Interviewer: The target is a coil containing protein from unclassified Caudoviricetes: MSNEMTVKQATSLIQEKKAQVARMTSIFRAAKDDLALVQAATNSMIESGEIDLDAMEAIHNKAEQLKEVFAQITLETSMD

The starting nanobody is: QVQLVESGGGLVQAGGSLRLSCAASGSISDINRMGWYRQAPGKERELVAAISSLGRIDYADSVKGRFTISRDNAKNTVYLQMNSLKPEDTAVYYCNFRGIYLIRGGLEATDYWGKGTPVTVSS

Modelled complex:
């Protein structure tokens, strides 16, 4: 048999979900900004016609950080 | 900001060896490139050897097979083992730290330089 939720318990759950959505929104915005940085760096190399290995290493590092961000998003959304 | 502490150098006979080290401290970027440039009197500063934080190595053609650069990322320290030294290796050796950042508008590179370490190779 399921338990009835009080109005107070339901309100608390709603606040927790709102906070989770706010955190996820912030994380997605930061990831979007990081993708824009990667795109700007790659565009610079395309426009110059030269490969900059220091830039490529920075792009690789940012891509690895983004993978970790998406792993955290997956973990948080699966822990409901 | 990045501070560089250089050590090693000095006077050595041709055929001898020296080991330089350079430790970086301060605001160390995750992606960076460290190494040495050298400048002999009346000449322009030239790359000797560099190693990135991911392990990519570059050598000047004149030092390949004689010099070896290595890196300890935990200490942010690079080492240059200089073997089979020749009089033409005589120069002031400058440690370089290049921090690499992705920012709005693209990529930013910031260079820091050591004070320089004199190396003299006598014939």
């Amino acid at each position: 048999m399921s338990n009835e939720m009080t109005v107070k318990q339901a309100t608390s759950l709603i606040q927790e979900k709102k906070a989770q959505v706010a955190r996820m929104t912030s994380i997605f915005r930061a990831a979007k900004d990081d993708l824009a940085l990667v795109q700007a760096a790659t565009n610079s190399m395309i426009e110059s016609g030269e490969i900059d290995l220091d830039a490529m290493e920075a792009i690789h590092n940012k891509a690895e950080q983004l993978k970790e961000v998406f792993a955290q998003i997956t973990l948080e959304t699966s822990m409901d | 900001q990045v501070q560089l502490v250089e050590s090693g150098g000095g006077l050595v006979q041709a055929g001898g060896s020296l080991r330089l080290s350079c430790a970086a401290s301060g605001s160390i970027s995750d992606i960076n490139r460290m190494g040495w440039y050298r400048q002999a009197p009346g000449k322009e500063r030239e790359l000797v050897a560099a190693i990135s934080s991911l392990g990519r190595i570059d050598y000047a053609d004149s030092v390949k097979g004689r010099f070896t650069i290595s890196r300890d990322n935990a200490k942010n320290t690079v080492y240059l083992q200089m073997n089979s030294l020749k009089p033409e290796d005589t120069a002031v050796y400058y440690c370089n730290f290049r921090g690499i950042y992705l920012i709005r508008g693209g990529l930013e590179a910031t260079d820091y330089w050591g004070k320089g370490t004199p190396v003299t190779v006598s014939s």

Designer: Every structure and binding effect here is computed, not observed.

Interviewer: Binder Ile103 grazes target Leu37, and binder Leu107 rests on target Ala55. What is the expected outcome of I103T with L107T?

Designer: Likely improved binding over the start, so both mutations stay. The threonines keep those contacts, and Thr103 also brushes target Ala40. Shifts elsewhere may contribute: binder Ser53 hydrogen-bonds to target Asn61, although binder Ile31 loses its packing.

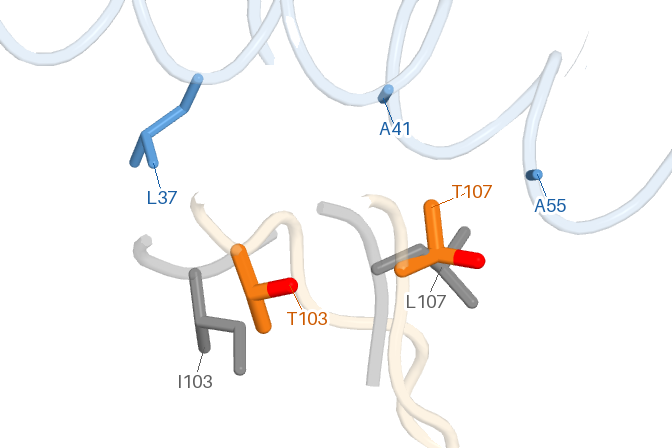
I103T and L107T, old side chains gray and new orange, with target Leu37, Ala41 and Ala55 in blue. In every panel, a dashed line is a polar contact in that particular model; the text goes by what most predictions agree on, which may be fewer bonds.

Interviewer: Binder Leu54 lies against target Glu57 and His60, Thr107 meets target Ala55, and Glu108 has no steady partner. Do L54F, T107Y and E108D raise binding?

Designer: They do, greatly, in the prediction, making this the best design so far. Phe54 adds a backbone hydrogen bond to target Glu57. Tyr107 reaches target Ala41 and hydrogen-bonds to target Asp52, which also gains a salt bridge from binder Arg98. Asp108 stays unengaged, so the aromatic rings seem the likelier contributors.

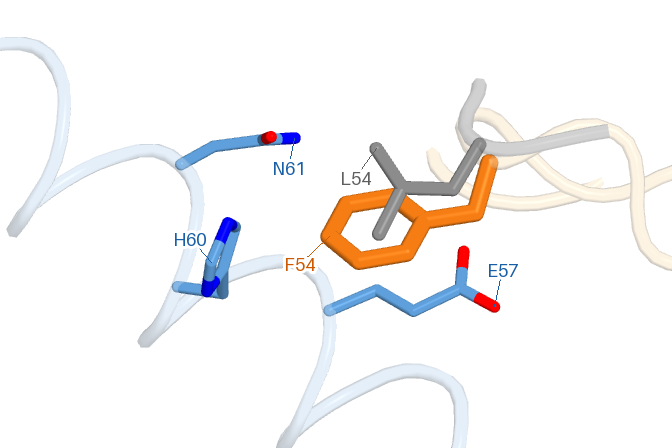
L54F beside target Glu57, His60 and Asn61.

Interviewer: Binder Arg98 forms salt bridges with target Asp52 and Asp54, and Arg104 with target Asp33. How do R98T and R104P look?

Designer: Poor; predicted binding deteriorates. Pro104 meets target Leu37, but Thr98 finds no partner. The added packing probably cannot repay the lost charge pairs.

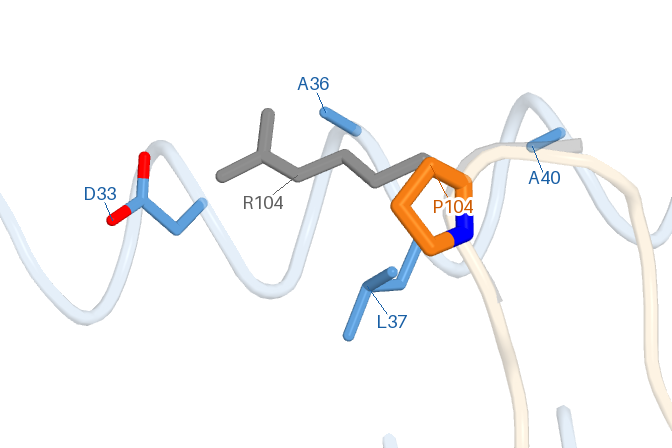
R104P beside target Asp33 and Leu37.

Interviewer: Binder Arg33 leans on target Asp54, one of Arg98's two partners. After R33K and R98K, how well does the nanobody bind?

Designer: Much less well, by prediction. Both lysines pair with target Asp54, and neither with Asp52. Charge alone seems insufficient; arginine's broad tip may be needed to span both aspartates.

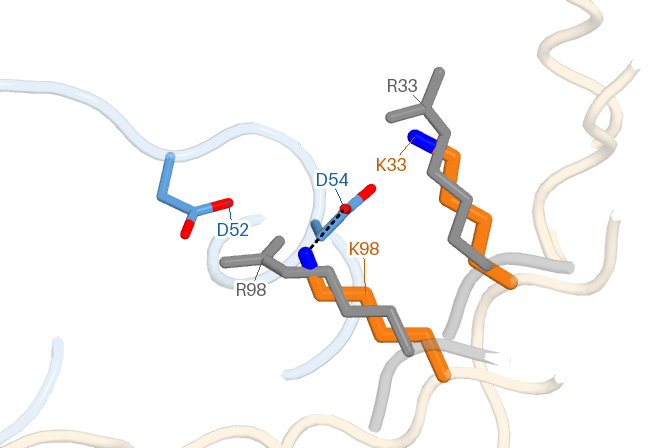
R33K and R98K beside target Asp52 and Asp54.

Interviewer: Binder Ile100 covers target Asp54, Ala55 and Ala58. I'm curious whether I100L, with R98G and R104D replacing the salt-bridging arginines, holds the target more firmly.

Designer: No, far less firmly in the model. The nanobody sits differently, with Leu100 against target Ile27, Ala30, Ala31 and Val69, and Gly98 and Asp104 unengaged. Losing the arginines plausibly unmoors it.

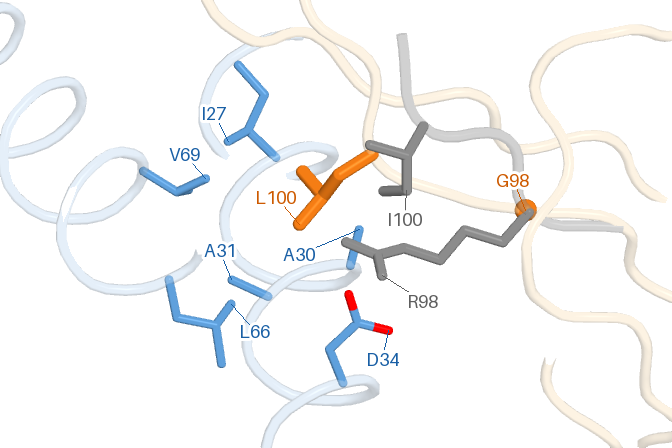
I100L and R98G, with the earlier binder superimposed, near target Ile27, Ala30, Ala31 and Val69.

Interviewer: Binder Leu102 nestles among target Leu37, Ile59 and Lys62, while Gly105 skims target Ala40 and Ser44. What is expected of L102F with G105N?

Designer: Predicted binding is impaired relative to the best design so far. Phe102 adds target Ala41 and Ala58, and Asn105 still only skims. The contacts don't explain the decline.

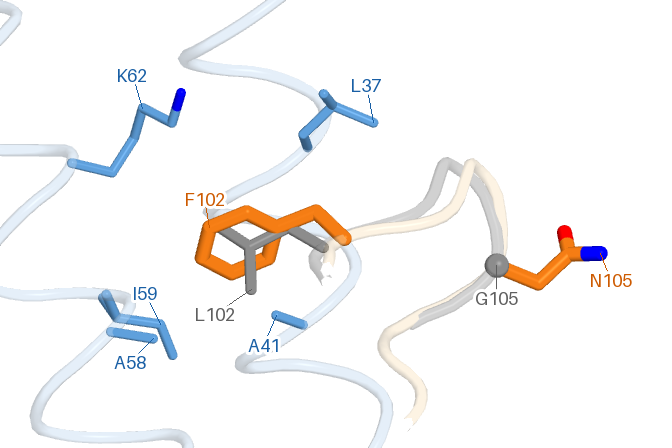
L102F and G105N with target Leu37, Ala41, Ala58, Ile59 and Lys62.

Interviewer: Binder Ser52 and Phe54's backbone hydrogen-bond to target Glu57, and Tyr107 to target Asp52. Do S52L, F54L and Y107W raise binding?

Designer: They don't; they lower predicted binding. Leu54 keeps its predecessor's contacts and Trp107 reaches target Ser44 and Met45, but Leu52 and Trp107 make no hydrogen bonds. Binder Arg56 loses its salt bridges, and Arg98 its bridge to target Asp52. These polar losses probably outweigh the packing.

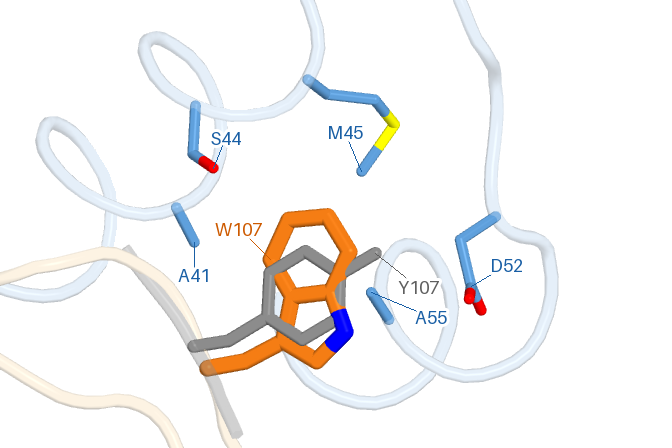
Y107W beside target Ser44, Met45 and Asp52.

Interviewer: Binder Arg56 pairs with target Asp54 and Glu57, Arg98 with target Asp52 and Asp54, and Thr103 brushes target Leu37 and Ala40. How do R56E, R98E and T103W look?

Designer: Very poor; computed binding falls sharply, and no reliable placement emerges. The acidic patch probably repels the glutamates, though tryptophan may contribute.

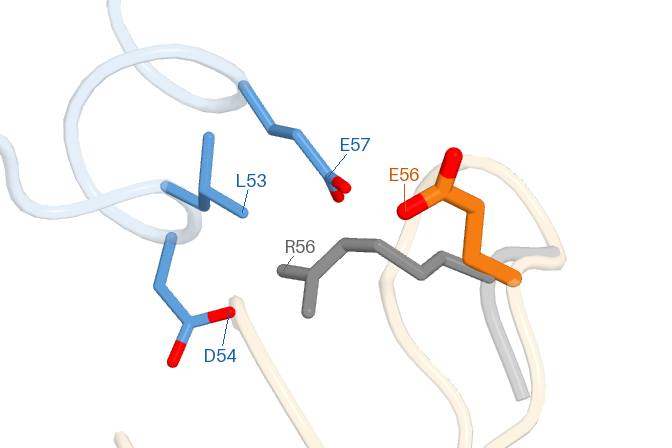
R56E overlaid on the earlier complex, beside target Leu53, Asp54 and Glu57.

Interviewer: Binder Phe54 rests on target Glu57 and His60, and Gly106 grazes target Ala40, Ala41 and Ser44. After F54R and G106P, how well does it bind?

Designer: About as well as before, by prediction, so neither is kept. Arg54 adds hydrogen bonds to target His60 and Asn61, Pro106 grazes only target Ser44, and binder Leu102 leaves target Ile59. Gains and losses may cancel.

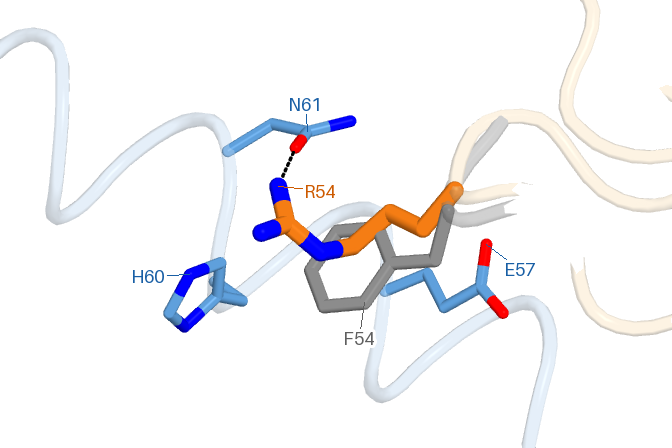
F54R beside target Glu57, His60 and Asn61.

Interviewer: Binder Ser53 hydrogen-bonds to target Glu57, as Tyr107 does to target Asp52. I wonder whether S53H with Y107H gives a firmer hold.

Designer: No, a far weaker one is predicted. Neither histidine keeps those bonds, and binder Arg98 parts from target Asp52. The rings probably cannot reproduce the hydroxyl groups' geometry.

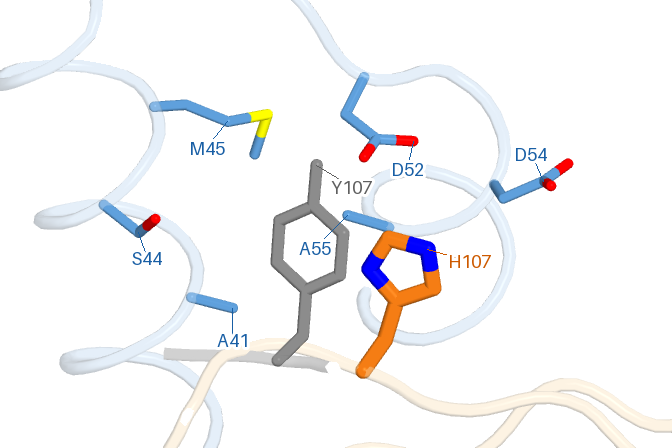
Y107H beside target Asp52, Asp54 and Ala55.

Interviewer: Binder Gly99 and Asp111 lack steady target contacts, and Gly105 only skims target Ala40 and Ser44. What is expected of G99P, G105D and D111E?

Designer: Predicted binding improves, and all three carry forward. Only Asp105 touches the target, lightly at Ala40. Binder Ile31 regains target Glu57, Ala58 and Asn61, while Ser53 loses hydrogen bonding to target Glu57. Proline may stiffen the CDR3 loop helpfully, but its effect isn't isolated.

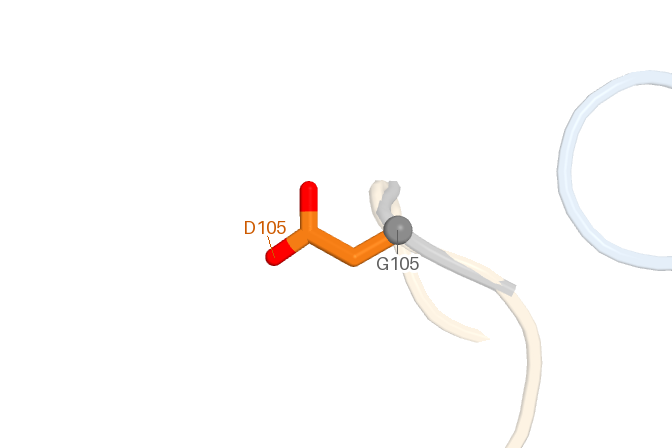
G105D on the binder.

Interviewer: Binder Leu102 sits against target Leu37, Ala58, Ile59 and Lys62, with Asp105 just reaching target Ala40. Do L102N and D105T raise binding?

Designer: They don't; predicted binding drops steeply, with no trustworthy arrangement. Polar asparagine probably suits that largely hydrophobic patch poorly.

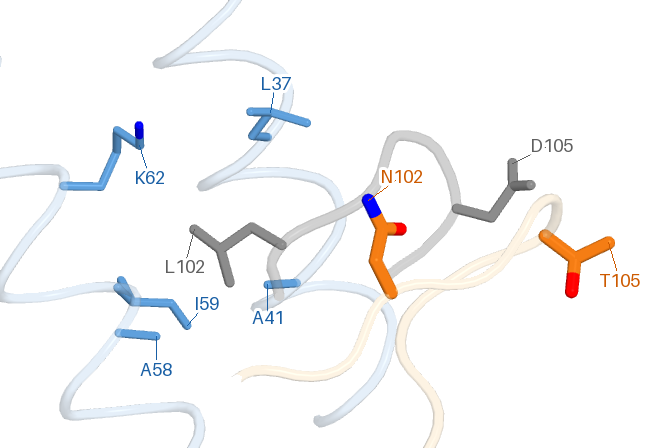
L102N and D105T overlaid on the earlier complex, with target Leu37, Ala58, Ile59 and Lys62.

Interviewer: Binder Thr103, Asp105 and Gly106 all lightly touch the target around Ala40. How do T103K, D105N and G106S look?

Designer: Very poor; expected binding deteriorates greatly, and the new contacts are uncertain. Such light touches don't explain it, though the loop may need a backbone shape that serine disfavors.

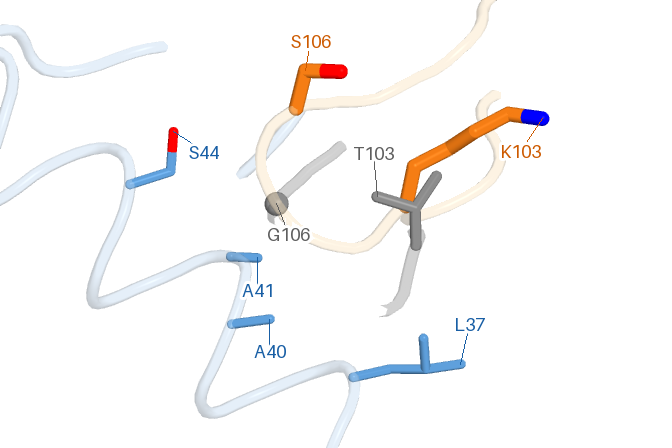
G106S and T103K near target Leu37, Ala40, Ala41 and Ser44.

Interviewer: Binder Arg98 bridges target Asp52 and Asp54, while Gly106 skims target Ala40, Ala41 and Ser44. After R98G and G106V, how well does it bind?

Designer: Far less well, in a prediction that cannot place it reliably. Glycine cannot form those salt bridges, and valine may crowd the target helix.

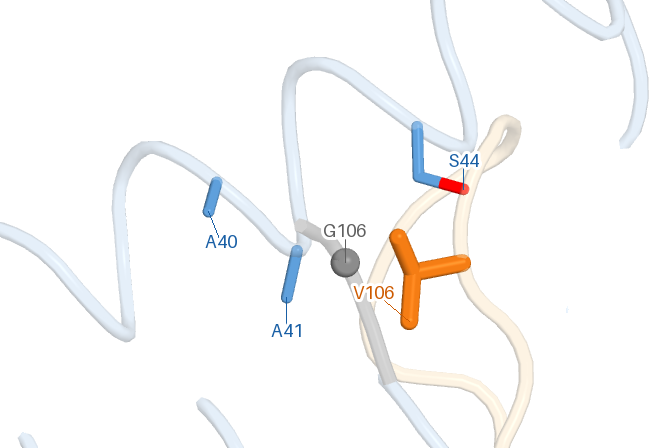
G106V overlaid on the earlier complex, beside target Ala40, Ala41 and Ser44.

Interviewer: Binder Gly106 skims that same helix, and Phe54 covers target Glu57 and His60. I'm curious whether F54Q with G106I grips more firmly.

Designer: No, much less firmly by computation, without a dependable structure. Since arginine at 54 with proline at 106 is tolerated, I suspect the branched isoleucine, but cannot clear glutamine.

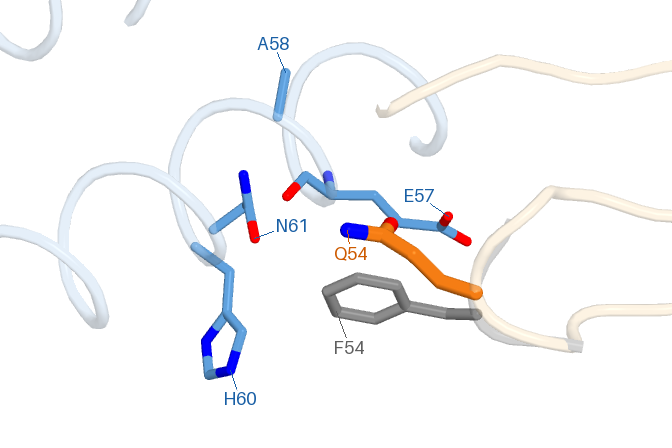
F54Q overlaid on the earlier complex, beside target Glu57 and His60.

Interviewer: Binder Ser53 now only grazes target Glu57, and Pro99 and Glu111 have no steady partners. What is expected of S53N, P99G and E111D?

Designer: Likely impaired binding, the model suggests. Those contacts are unchanged, but binder Ile31 loses its packing, even as Arg33 gains a salt bridge to target Asp54. That fits an indirect role for Pro99 or Glu111, although Asn53 may matter too.

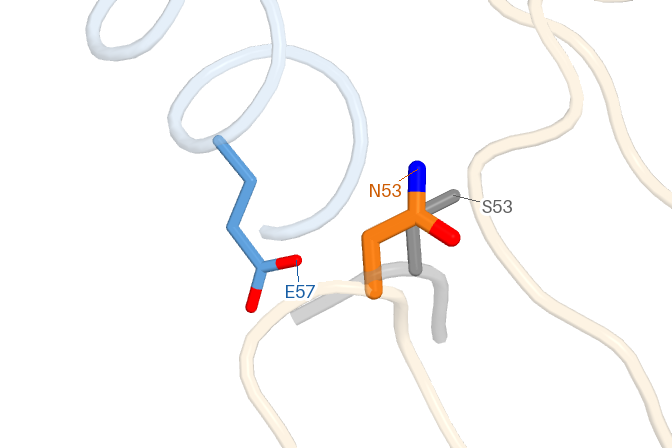
S53N beside target Glu57.

Interviewer: Binder Ser53 and Phe54 meet target Glu57, while Tyr107 hydrogen-bonds to target Asp52. Do S53G, F54Y and Y107N raise binding?

Designer: They don't; modelled binding is far weaker, with no convincing placement. Asparagine probably lacks tyrosine's reach, and the other mutations may unsettle the CDR2 loop.

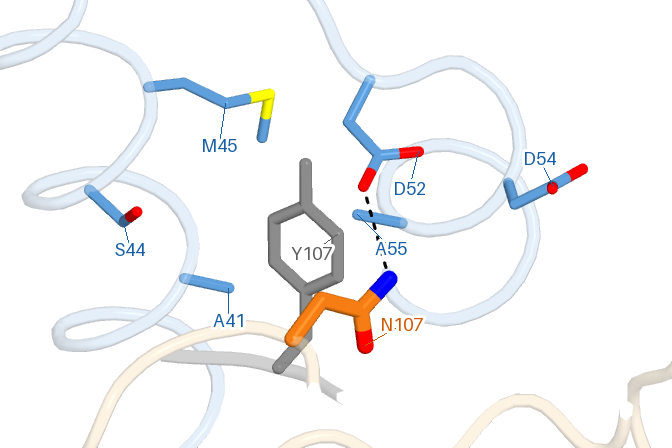
Y107N near target Ala41, Ser44, Asp52 and Ala55.

Interviewer: Binder Thr103 brushes target Leu37 and Ala40, and Tyr107 spans target Ala41, Ser44, Asp52 and Ala55. How do T103S and Y107L look?

Designer: Very poor; predicted binding declines sharply. Ser103 keeps the light contacts. Leu107 gains target Met45 but loses Asp52, and binder Leu102 slips off target Ile59. The missing tyrosine hydrogen bond is a plausible cause.

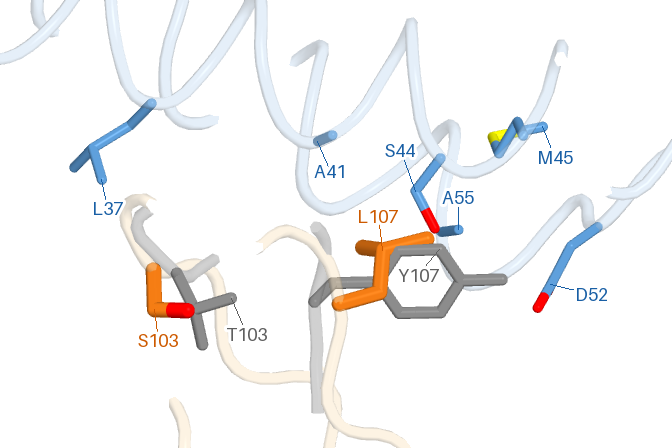
Y107L and T103S with target Leu37, Met45 and Asp52.

Interviewer: Which design is best overall?

Designer: The one carrying L54F, G99P, I103T, G105D, L107Y, E108D and D111E. It is predicted to bind far better than the start, with moderate confidence in its interface: QVQLVESGGGLVQAGGSLRLSCAASGSISDINRMGWYRQAPGKERELVAAISSFGRIDYADSVKGRFTISRDNAKNTVYLQMNSLKPEDTAVYYCNFRPIYLTRDGYDATEYWGKGTPVTVSS

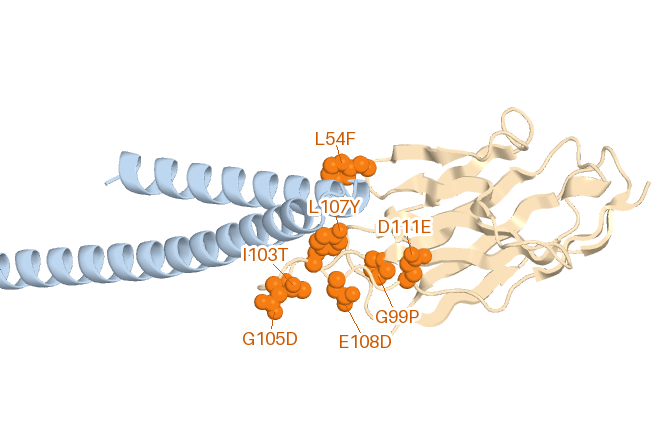
The final complex, target pale blue and binder pale orange, with side chains that differ from the start as orange spheres.

Interviewer: What does this target want from a binder?

Designer: Numbering sequentially along the nanobody, the predictions favor arginines at 56 and 98 facing the target's acidic Asp52, Asp54 and Glu57, with hydrogen bonds from binder Ser52 and Tyr107. They favor aliphatic side chains at binder positions 31, 100 and 102 around target Ala58, with Leu102 also reaching target Leu37 and Ile59. Binder Phe54 suits target Glu57 and His60, though arginine appears tolerable, and binder Pro99 and Gly106 may support the loop's shape.

They disfavor replacing binder Arg98 or Tyr107, putting acids opposite the acidic patch, making position 102 polar or aromatic, and branching at 106. Because the mutations come in groups, each preference remains an inference.